# A nanobody against a Myxococcota IclR-type helix-turn-helix protein

The surface this nanobody covers is a largely nonpolar stretch of helix, together with a neighbouring patch that carries charged side chains. It belongs to an HTH iclR-type domain-containing protein from Myxococcota.

Target sequence: MTTHKRTTSEEAIALLGSVHELSRANLPIDLGVLAGRLGWGVGRVIRVLSHLEKKGLADRGRCRLSLAGLAVATMLEASRATAAA

Starting nanobody: QVKLEESGGGLVQAGGSLRLSCAASERIFRTYAIAWFRQAPGAEREFVAVIVSKYGSTYYADSVKGRFTISRDNAKVTVYLQMNNLKREDTAVYFCAVLDPRVTEPTPEYVDYWGQGTQVTVSS

Backbone model:
């Protein structure tokens, strides 16, 4: 029986940022790498990545951000940098 | 039918500037990412810059970053490509292009609609 757990904004932001960071560093991106990096189980990565895909921000099969997802990730990165200062 | 109207191409000396325009429709601006691609003689079309309409975010090919700026004017429903510090290697036909913002990369195979192209020639 599959538990239908809603994806939080914090989870979506974390996954989107992790995919963005790996992409910028030209590092391998797959479900296992993301799970390890975030401290999540693979099932949680799949749920959150699917949520991003439903919003048009990612392609789950490729483990990549869409152009829209890249735009959001970049805006969030700029916001965190400003807040940390 | 999607209609993209490009203008602003021409001949310019190296180090000079030129601004390309791409007039589109309100639907295109609301729904799509709008990009510029270019094609030098004997080469494949290559990505230059994109603006993701919903978020207003912009991205550039490494070869033009810092020199080219993509922008939009919502009132005129027009996307611009400001090209500064032009180099001989920037010589190409420049195409306005429309992509679904859900694609993962701005490559020619993902372009839904192409403009007619406008020639930019940079002389030394």
């Amino acid at each position: 029986m599959t538990t239908h757990k809603r994806t939080t904004s914090e989870e979506a932001i974390a996954l989107l940022g992790s995919v963005h960071e790996l992409s910028r560093a030209n590092l391998p991106i797959d479900l296992g790498v993301l799970a390890g990096r975030l401290g999540w189980g693979v099932g949680r990565v799949i749920r959150v990545l699917s949520h991003l895909e439903k919003k048009g921000l990612a392609d789950r099969g490729r483990c990549r951000l869409s152009l829209a997802g890249l735009a959001v990730a970049t805006m969030l990165e700029a916001s965190r940098a400003t807040a940390a200062a | 039918q999607v209609k993209l109207e490009e203008s602003g191409g021409g001949l310019v000396q190296a180090g000079g500037s030129l601004r390309l325009s791409c007039a589109a429709s309100e639907r295109i601006f609301r729904t799509y990412a709008i990009a510029w691609f270019r094609q030098a003689p004997g080469a494949e079309r290559e990505f230059v810059a994109v603006i993701v309409s919903k978020y207003g975010s912009t991205y550039y090919a490494d070869s033009v970053k810092g020199r080219f700026t993509i922008s939009r004017d919502n009132a005129k429903v027009t996307v611009y490509l400001q090209m500064n510090n032009l180099k001989r290697e920037d010589t190409a036909v420049y195409f306005c292009a429309v992509l679904d913002p859900r694609v993962t990369e701005p490559t020619p195979e993902y372009v839904d609609y192409w403009g007619q192209g406008t020639q930019v020639t940079v002389s030394s």

All structures here are computed, and each mutation's effect is inferred from prediction rather than measured. Numbering runs sequentially along each chain, not by an antibody scheme. Mutations are always in the binder. Each variant is made from the parent, the best design so far, and replaces it only if predicted to be better.

## CDR2, CDR3 and the helix face

Problem: The binder's Tyr59 lies against the target's Leu70 and hydrogen-bonds to Thr74 and the backbone of Leu70 and Ala71. Its Val103 rests on the target's Leu67, and their backbones are hydrogen-bonded. We need a binder at least as good as the parent. Is Y59R with V103M predicted to clear that bar?

Solution: No, it falls short, and the model cannot place it reliably. A flexible, charged arginine may replace the ring poorly, but either mutation could be responsible.

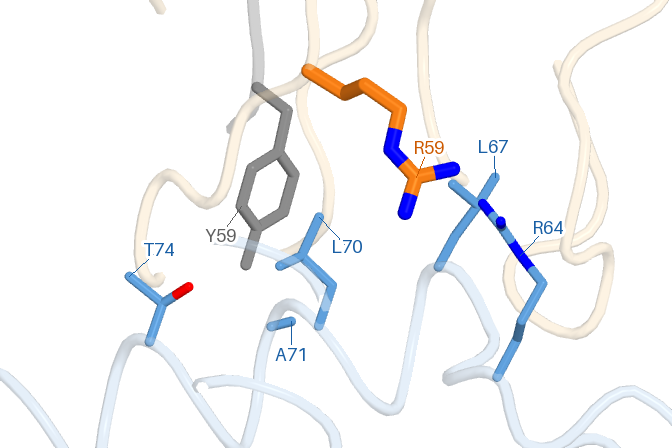
Y59R near the target's Leu70, Ala71 and Thr74; in close-ups the old side chain is gray, the new one orange and target residues blue. Throughout, dashed lines are the polar contacts of just the one model drawn; the description keeps to bonds found in a majority of the models.

Problem: The binder's Arg30, Ser53 and Leu99 make no consistent contact with the target. Do R30S, S53G and L99D together compromise predicted binding?

Solution: Yes, they do, and the binding mode becomes uncertain. Lost contacts cannot explain this, so an effect on loop shape is possible.

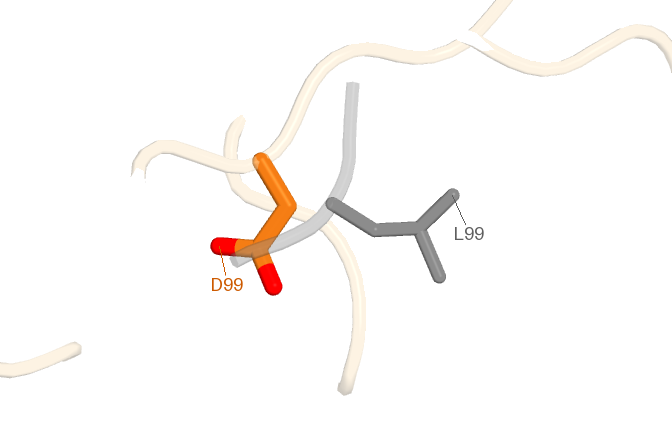
L99D laid onto the parent's pose, with no target residue close enough to draw.

Problem: V103A alone trims the binder side chain resting on the target's Leu67. In what direction, if any, would it move predicted binding?

Solution: Downward, with no dependable placement. Alanine can still make a backbone hydrogen bond, so its small side chain may give too little support to the loop or the interface.

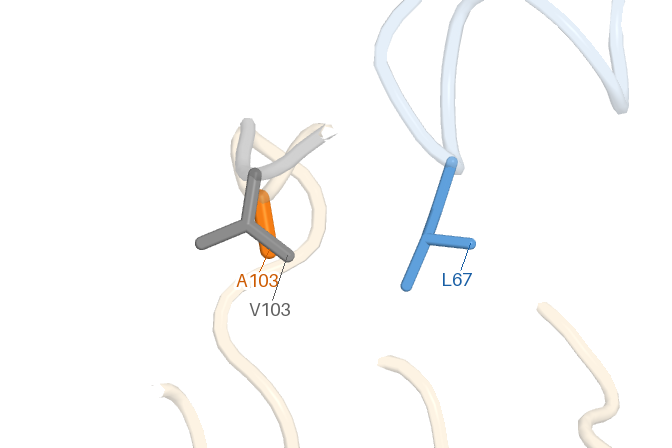
V103A beside the target's Leu67.

Problem: Now take L99D by itself, where the binder's leucine has no lasting target contact. Is this variant expected to bind better or worse than the parent?

Solution: Worse, again without a clear pose. This mutation is therefore harmful enough alone, perhaps because a charge is unwelcome where leucine supports CDR3.

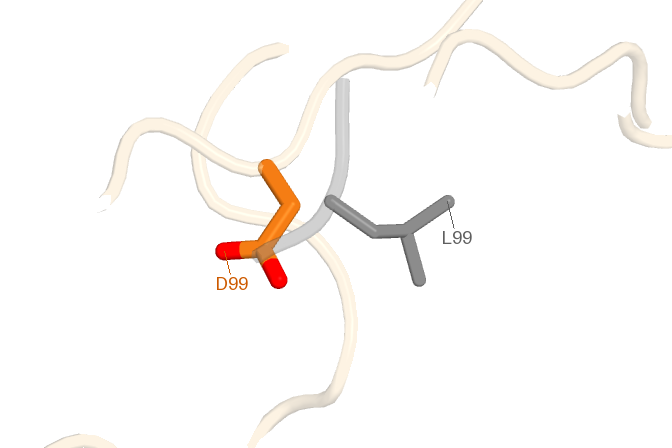
L99D on the parent's pose, with no target residue within drawing range.

Problem: The binder's Tyr55 covers the target's Ala68, Ala71, Val72 and Met75, Pro106 grazes Leu67, and Tyr110 hydrogen-bonds to Arg62. How would Y55F, P106G and Y110I change predicted engagement?

Solution: They weaken it, leaving the docking unresolved. Isoleucine cannot make the bond to Arg62 and glycine may loosen the loop, though the effects cannot be separated.

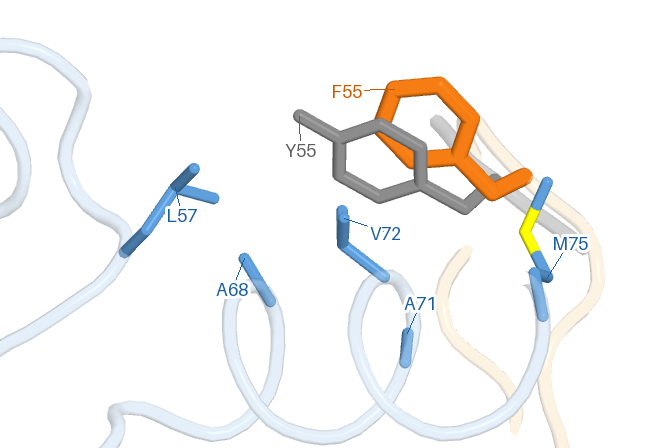
Y55F laid onto the parent's pose, near the target's Ala68, Ala71, Val72 and Met75.

## The helix and its charged neighbours

Problem: The binder's Val50 just brushes the target's Leu67, while Thr104 sits against Asp59 and Arg64. Is V50L with T104Y predicted to be at least as good as the parent?

Solution: No, it falls below, and no trustworthy complex emerges. Both side chains grow, so crowding at either site is plausible.

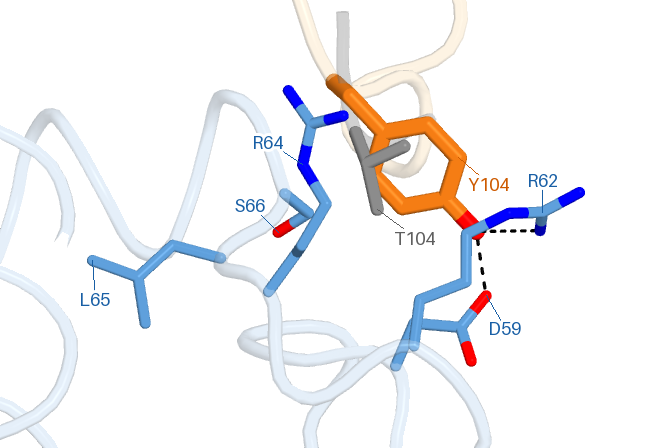
T104Y near the target's Asp59, Arg62 and Arg64.

Problem: Y55F and Y59R alter the binder's tyrosines on the helix, one over the target's Ala68, Ala71, Val72 and Met75, the other by Leu70 and Thr74. Do they compromise modelled binding?

Solution: Yes, and the pose is uncertain. Y59R has now appeared in two unsuccessful combinations, which makes it a suspect without isolating it.

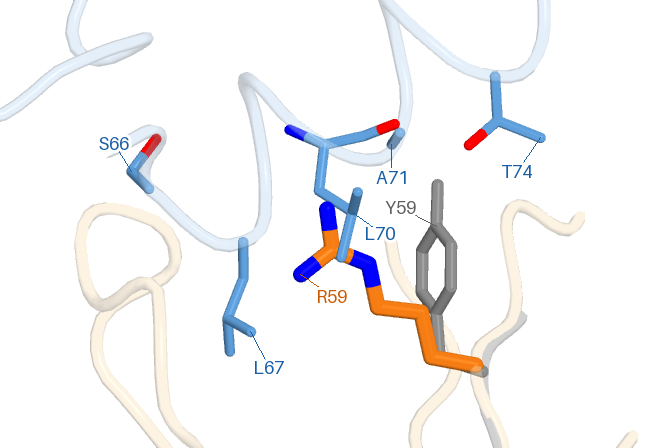
Y59R laid onto the parent's pose, near the target's Leu70, Ala71 and Thr74.

Problem: Y55Q and Y59T swap those same helix-covering rings for smaller polar groups, and V103W enlarges the binder residue on the target's Leu67. Which way, if any, does predicted binding move?

Solution: Down, with no convincing placement. Removing both rings probably costs nonpolar contact, although the tryptophan could also interfere.

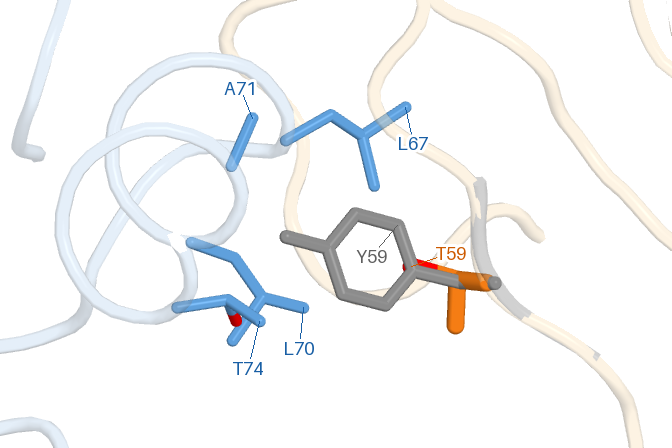
Y59T laid onto the parent's pose, near the target's Leu67, Leu70, Ala71 and Thr74.

## The surroundings of the target's Leu67 and Met75

Problem: The binder's Pro101 forms backbone hydrogen bonds with the target's Leu67 and Ala68. Would P101A be expected to bind better or worse than the parent?

Solution: Neither; it is about the same, so the parent stays. Alanine keeps those bonds, suggesting that the backbone does the work and the proline ring is dispensable.

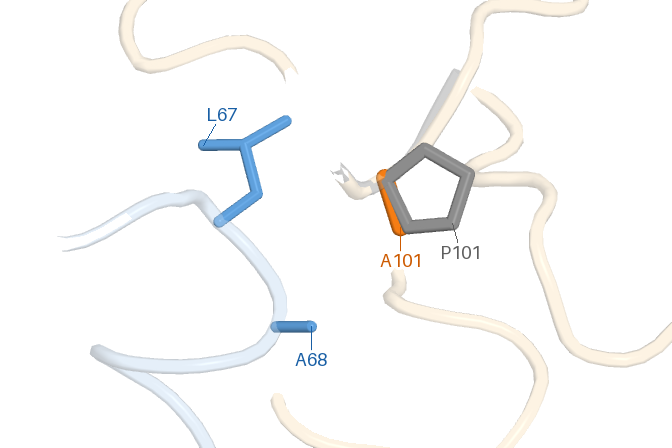
P101A beside the target's Leu67 and Ala68.

Problem: Y55W enlarges the binder ring lying over the target's Ala68, Ala71, Val72 and Met75. How does it change modelled engagement?

Solution: It leaves engagement essentially unchanged and is not kept. Tryptophan leans only on Met75, where its broad face may make up for the contacts given up.

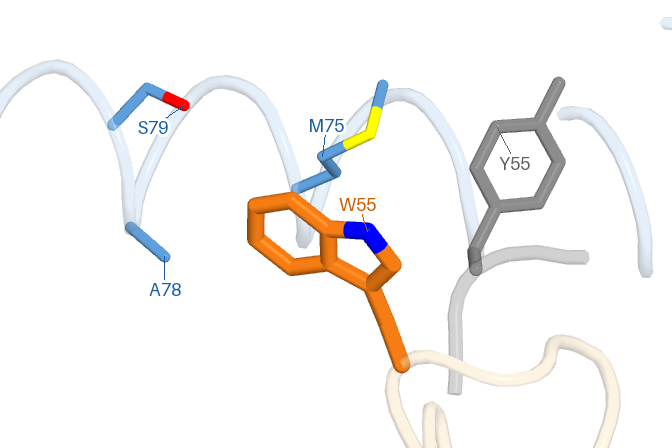
Y55W near the target's Met75, Ala78 and Ser79, with the old binder laid onto the new pose.

Problem: The binder's Ala33, in CDR1, only skims the target's Leu67. Is A33V predicted to meet the parent's standard?

Solution: Yes, it matches the parent without replacing it. Valine also just skims Leu67, so the added carbons apparently gain little.

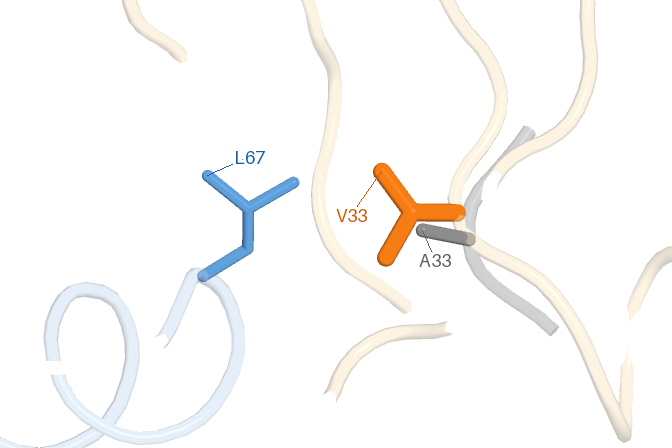
A33V near the target's Leu67.

Problem: A33H changes that same binder position at the edge of the target's Leu67, and T104Y replaces the threonine against Asp59 and Arg64. Is predicted binding compromised?

Solution: Yes, and the model settles on no clear arrangement. Either ring may be too bulky, though T104Y is now common to two variants that lose ground.

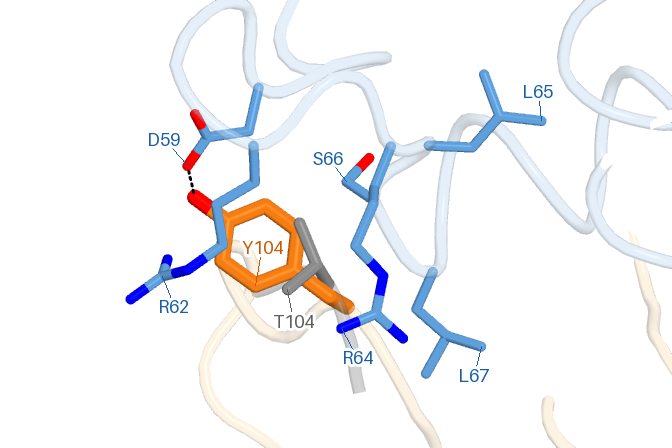
T104Y near the target's Asp59, Arg62, Arg64 and Leu67.

Problem: The binder's Ser57 touches the target's Ala71, and Val103 meets Leu67 through both side chain and backbone. In what direction, if any, do S57V and V103R move predicted binding?

Solution: Upward, and this variant becomes the parent. Val57 reaches the target's Thr74 as well as Ala71, plausibly covering the helix better than a small polar serine. Arg103 keeps the backbone bond but no longer nestles against Leu67, so that side-chain contact is evidently not essential here. Neither mutation can take sole credit.

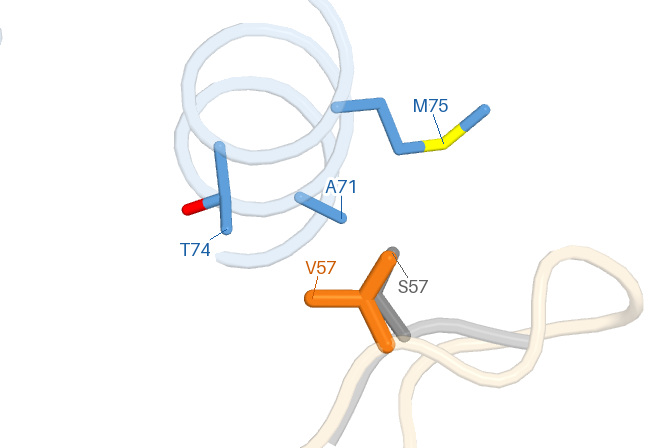
S57V beside the target's Ala71, Thr74 and Met75.

## CDR2 and the flanks of the site

Problem: The binder's Lys54 has no regular contact with the target. Is K54R expected to bind better or worse than the new parent?

Solution: About the same, and the parent stays. Arginine preserves the charge and likewise finds no stable partner on the target.

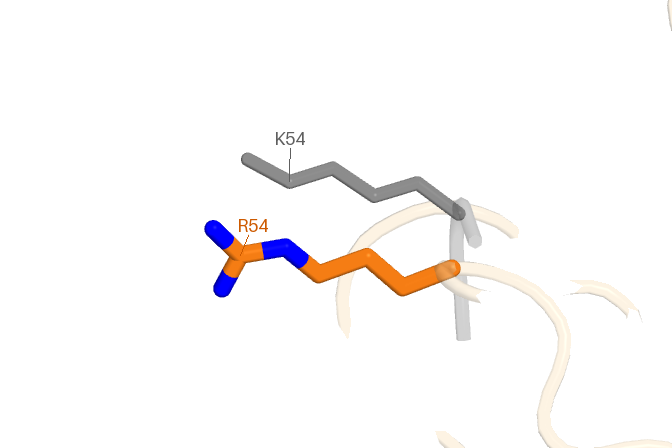
K54R, with no target residue near enough to show.

Problem: The binder's Val52 sits on the target's Leu67 and Ala71, and Val57 on Ala71 and Thr74. Tyr59 lies on Leu70 and hydrogen-bonds to the helix backbone. How would V52D, V57I and Y59R change predicted engagement?

Solution: They weaken it greatly, and no reliable pose remains. Placing two charges against a mostly nonpolar face is a likely cause, though no mutation is isolated.

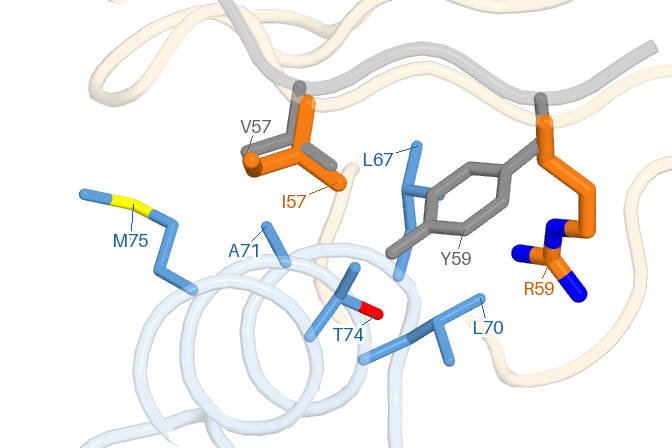
V57I and Y59R near the target's Leu70, Ala71, Thr74 and Met75.

Problem: In this parent, the binder's Tyr55 leans on the target's Met75, while Thr104 touches Asp59 and hydrogen-bonds to Arg62. Does Y55K with T104F reach the parent's level of predicted binding?

Solution: No, it falls far short and cannot be placed with confidence. Lysine trades a ring for a charge, while phenylalanine adds bulk and removes a hydroxyl. Either could be costly.

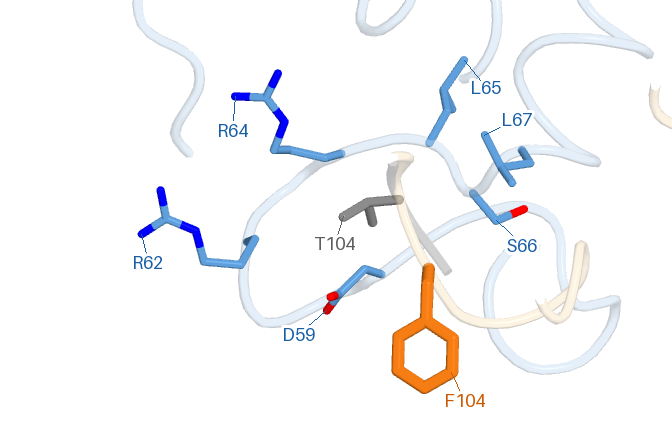
T104F near the target's Asp59, Arg62 and Arg64.

## The nonpolar contacts along the helix

Problem: Y59F removes only the hydroxyl from the binder's Tyr59, which rests on the target's Leu70 and hydrogen-bonds to the backbone of Leu70 and Ala71. Does it compromise predicted binding?

Solution: No, it is an improvement and becomes the parent. Phenylalanine loses the hydrogen bonding but stays on Leu70. The ring seems to be what matters, and the hydroxyl may not have repaid the cost of shedding its water.

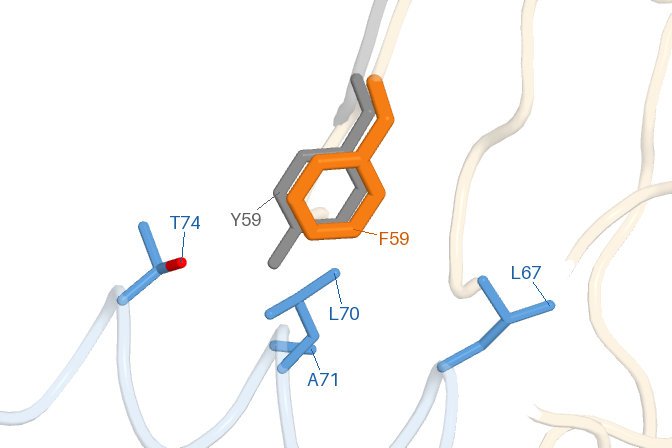
Y59F beside the target's Leu67, Leu70, Ala71 and Thr74.

Problem: The binder's Tyr55 here spans the target's Ala68, Ala71, Val72 and Met75, and Phe59 lies on Leu70. Where, if anywhere, do Y55F and F59W move modelled binding?

Solution: Downward, so neither is kept. Trp59 adds contact with the target's Ala71, but Phe55 retains only Met75. The larger ring may shift CDR2, or the hydroxyl at position 55 may matter.

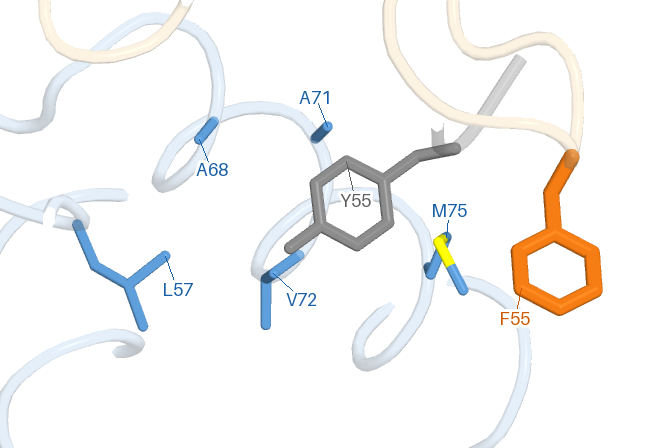
Y55F near the target's Ala68, Ala71, Val72 and Met75.

Problem: The binder's Val52 contacts the target's Leu67 and Ala71, and Leu99 now touches Leu67 too. Pro101 hydrogen-bonds through its backbone to Ser66, Leu67 and Ala68. Is the variant with V52I, L99I and P101V predicted to bind better or worse than the parent?

Solution: Better, and all three are kept. Both isoleucines preserve their predecessors' contacts, and Val101 keeps the hydrogen bonds while adding side-chain contact with the target's Ala68. A snugger nonpolar fit is the likely reason, though the individual shares are unknown.

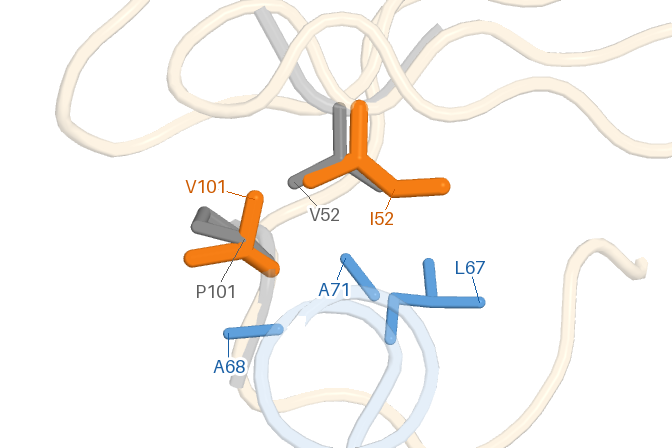
P101V and V52I beside the target's Leu67, Ala68 and Ala71.

## The complex as a whole

The best design carries V52I, S57V, Y59F, L99I, P101V and V103R. It is predicted to bind far better than the starting nanobody, with moderate confidence in the modelled interface.

Final sequence: QVKLEESGGGLVQAGGSLRLSCAASERIFRTYAIAWFRQAPGAEREFVAVIISKYGVTFYADSVKGRFTISRDNAKVTVYLQMNNLKREDTAVYFCAVIDVRRTEPTPEYVDYWGQGTQVTVSS

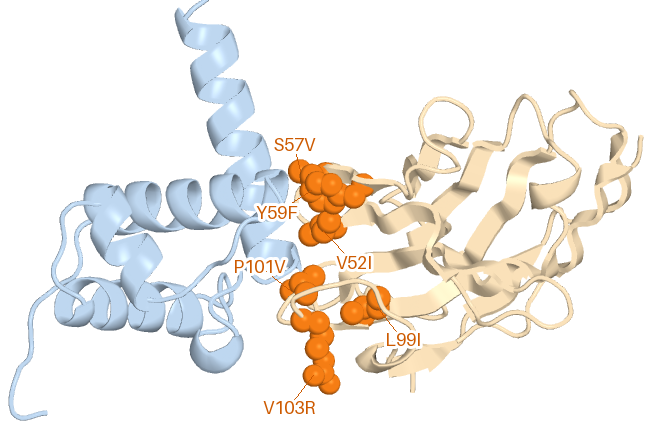
The final complex, with the target pale blue, the binder pale orange and side chains that differ from the start as orange spheres.

What does this target want from a binder? The predictions favor nonpolar cover for its helix from Leu67 to Met75. That means branched aliphatic side chains at binder positions 52, 57, 99 and 101, phenylalanine at 59 against the target's Leu70, and tyrosine at 55, where tryptophan is also tolerated. They favor keeping the backbone hydrogen bonds from binder positions 101 and 103 to the start of that helix. Arginine serves at 103, at least alongside Val57. On the charged flank, the favored design retains the binder's small Thr104 and the bond from its Tyr110 to the target's Arg62.

The predictions argue against aspartate at binder position 99 and alanine at 103, each unfavorable alone. On weaker evidence, from combined mutations only, they also discourage charges at 52, 55 and 59, and aromatic rings at 104.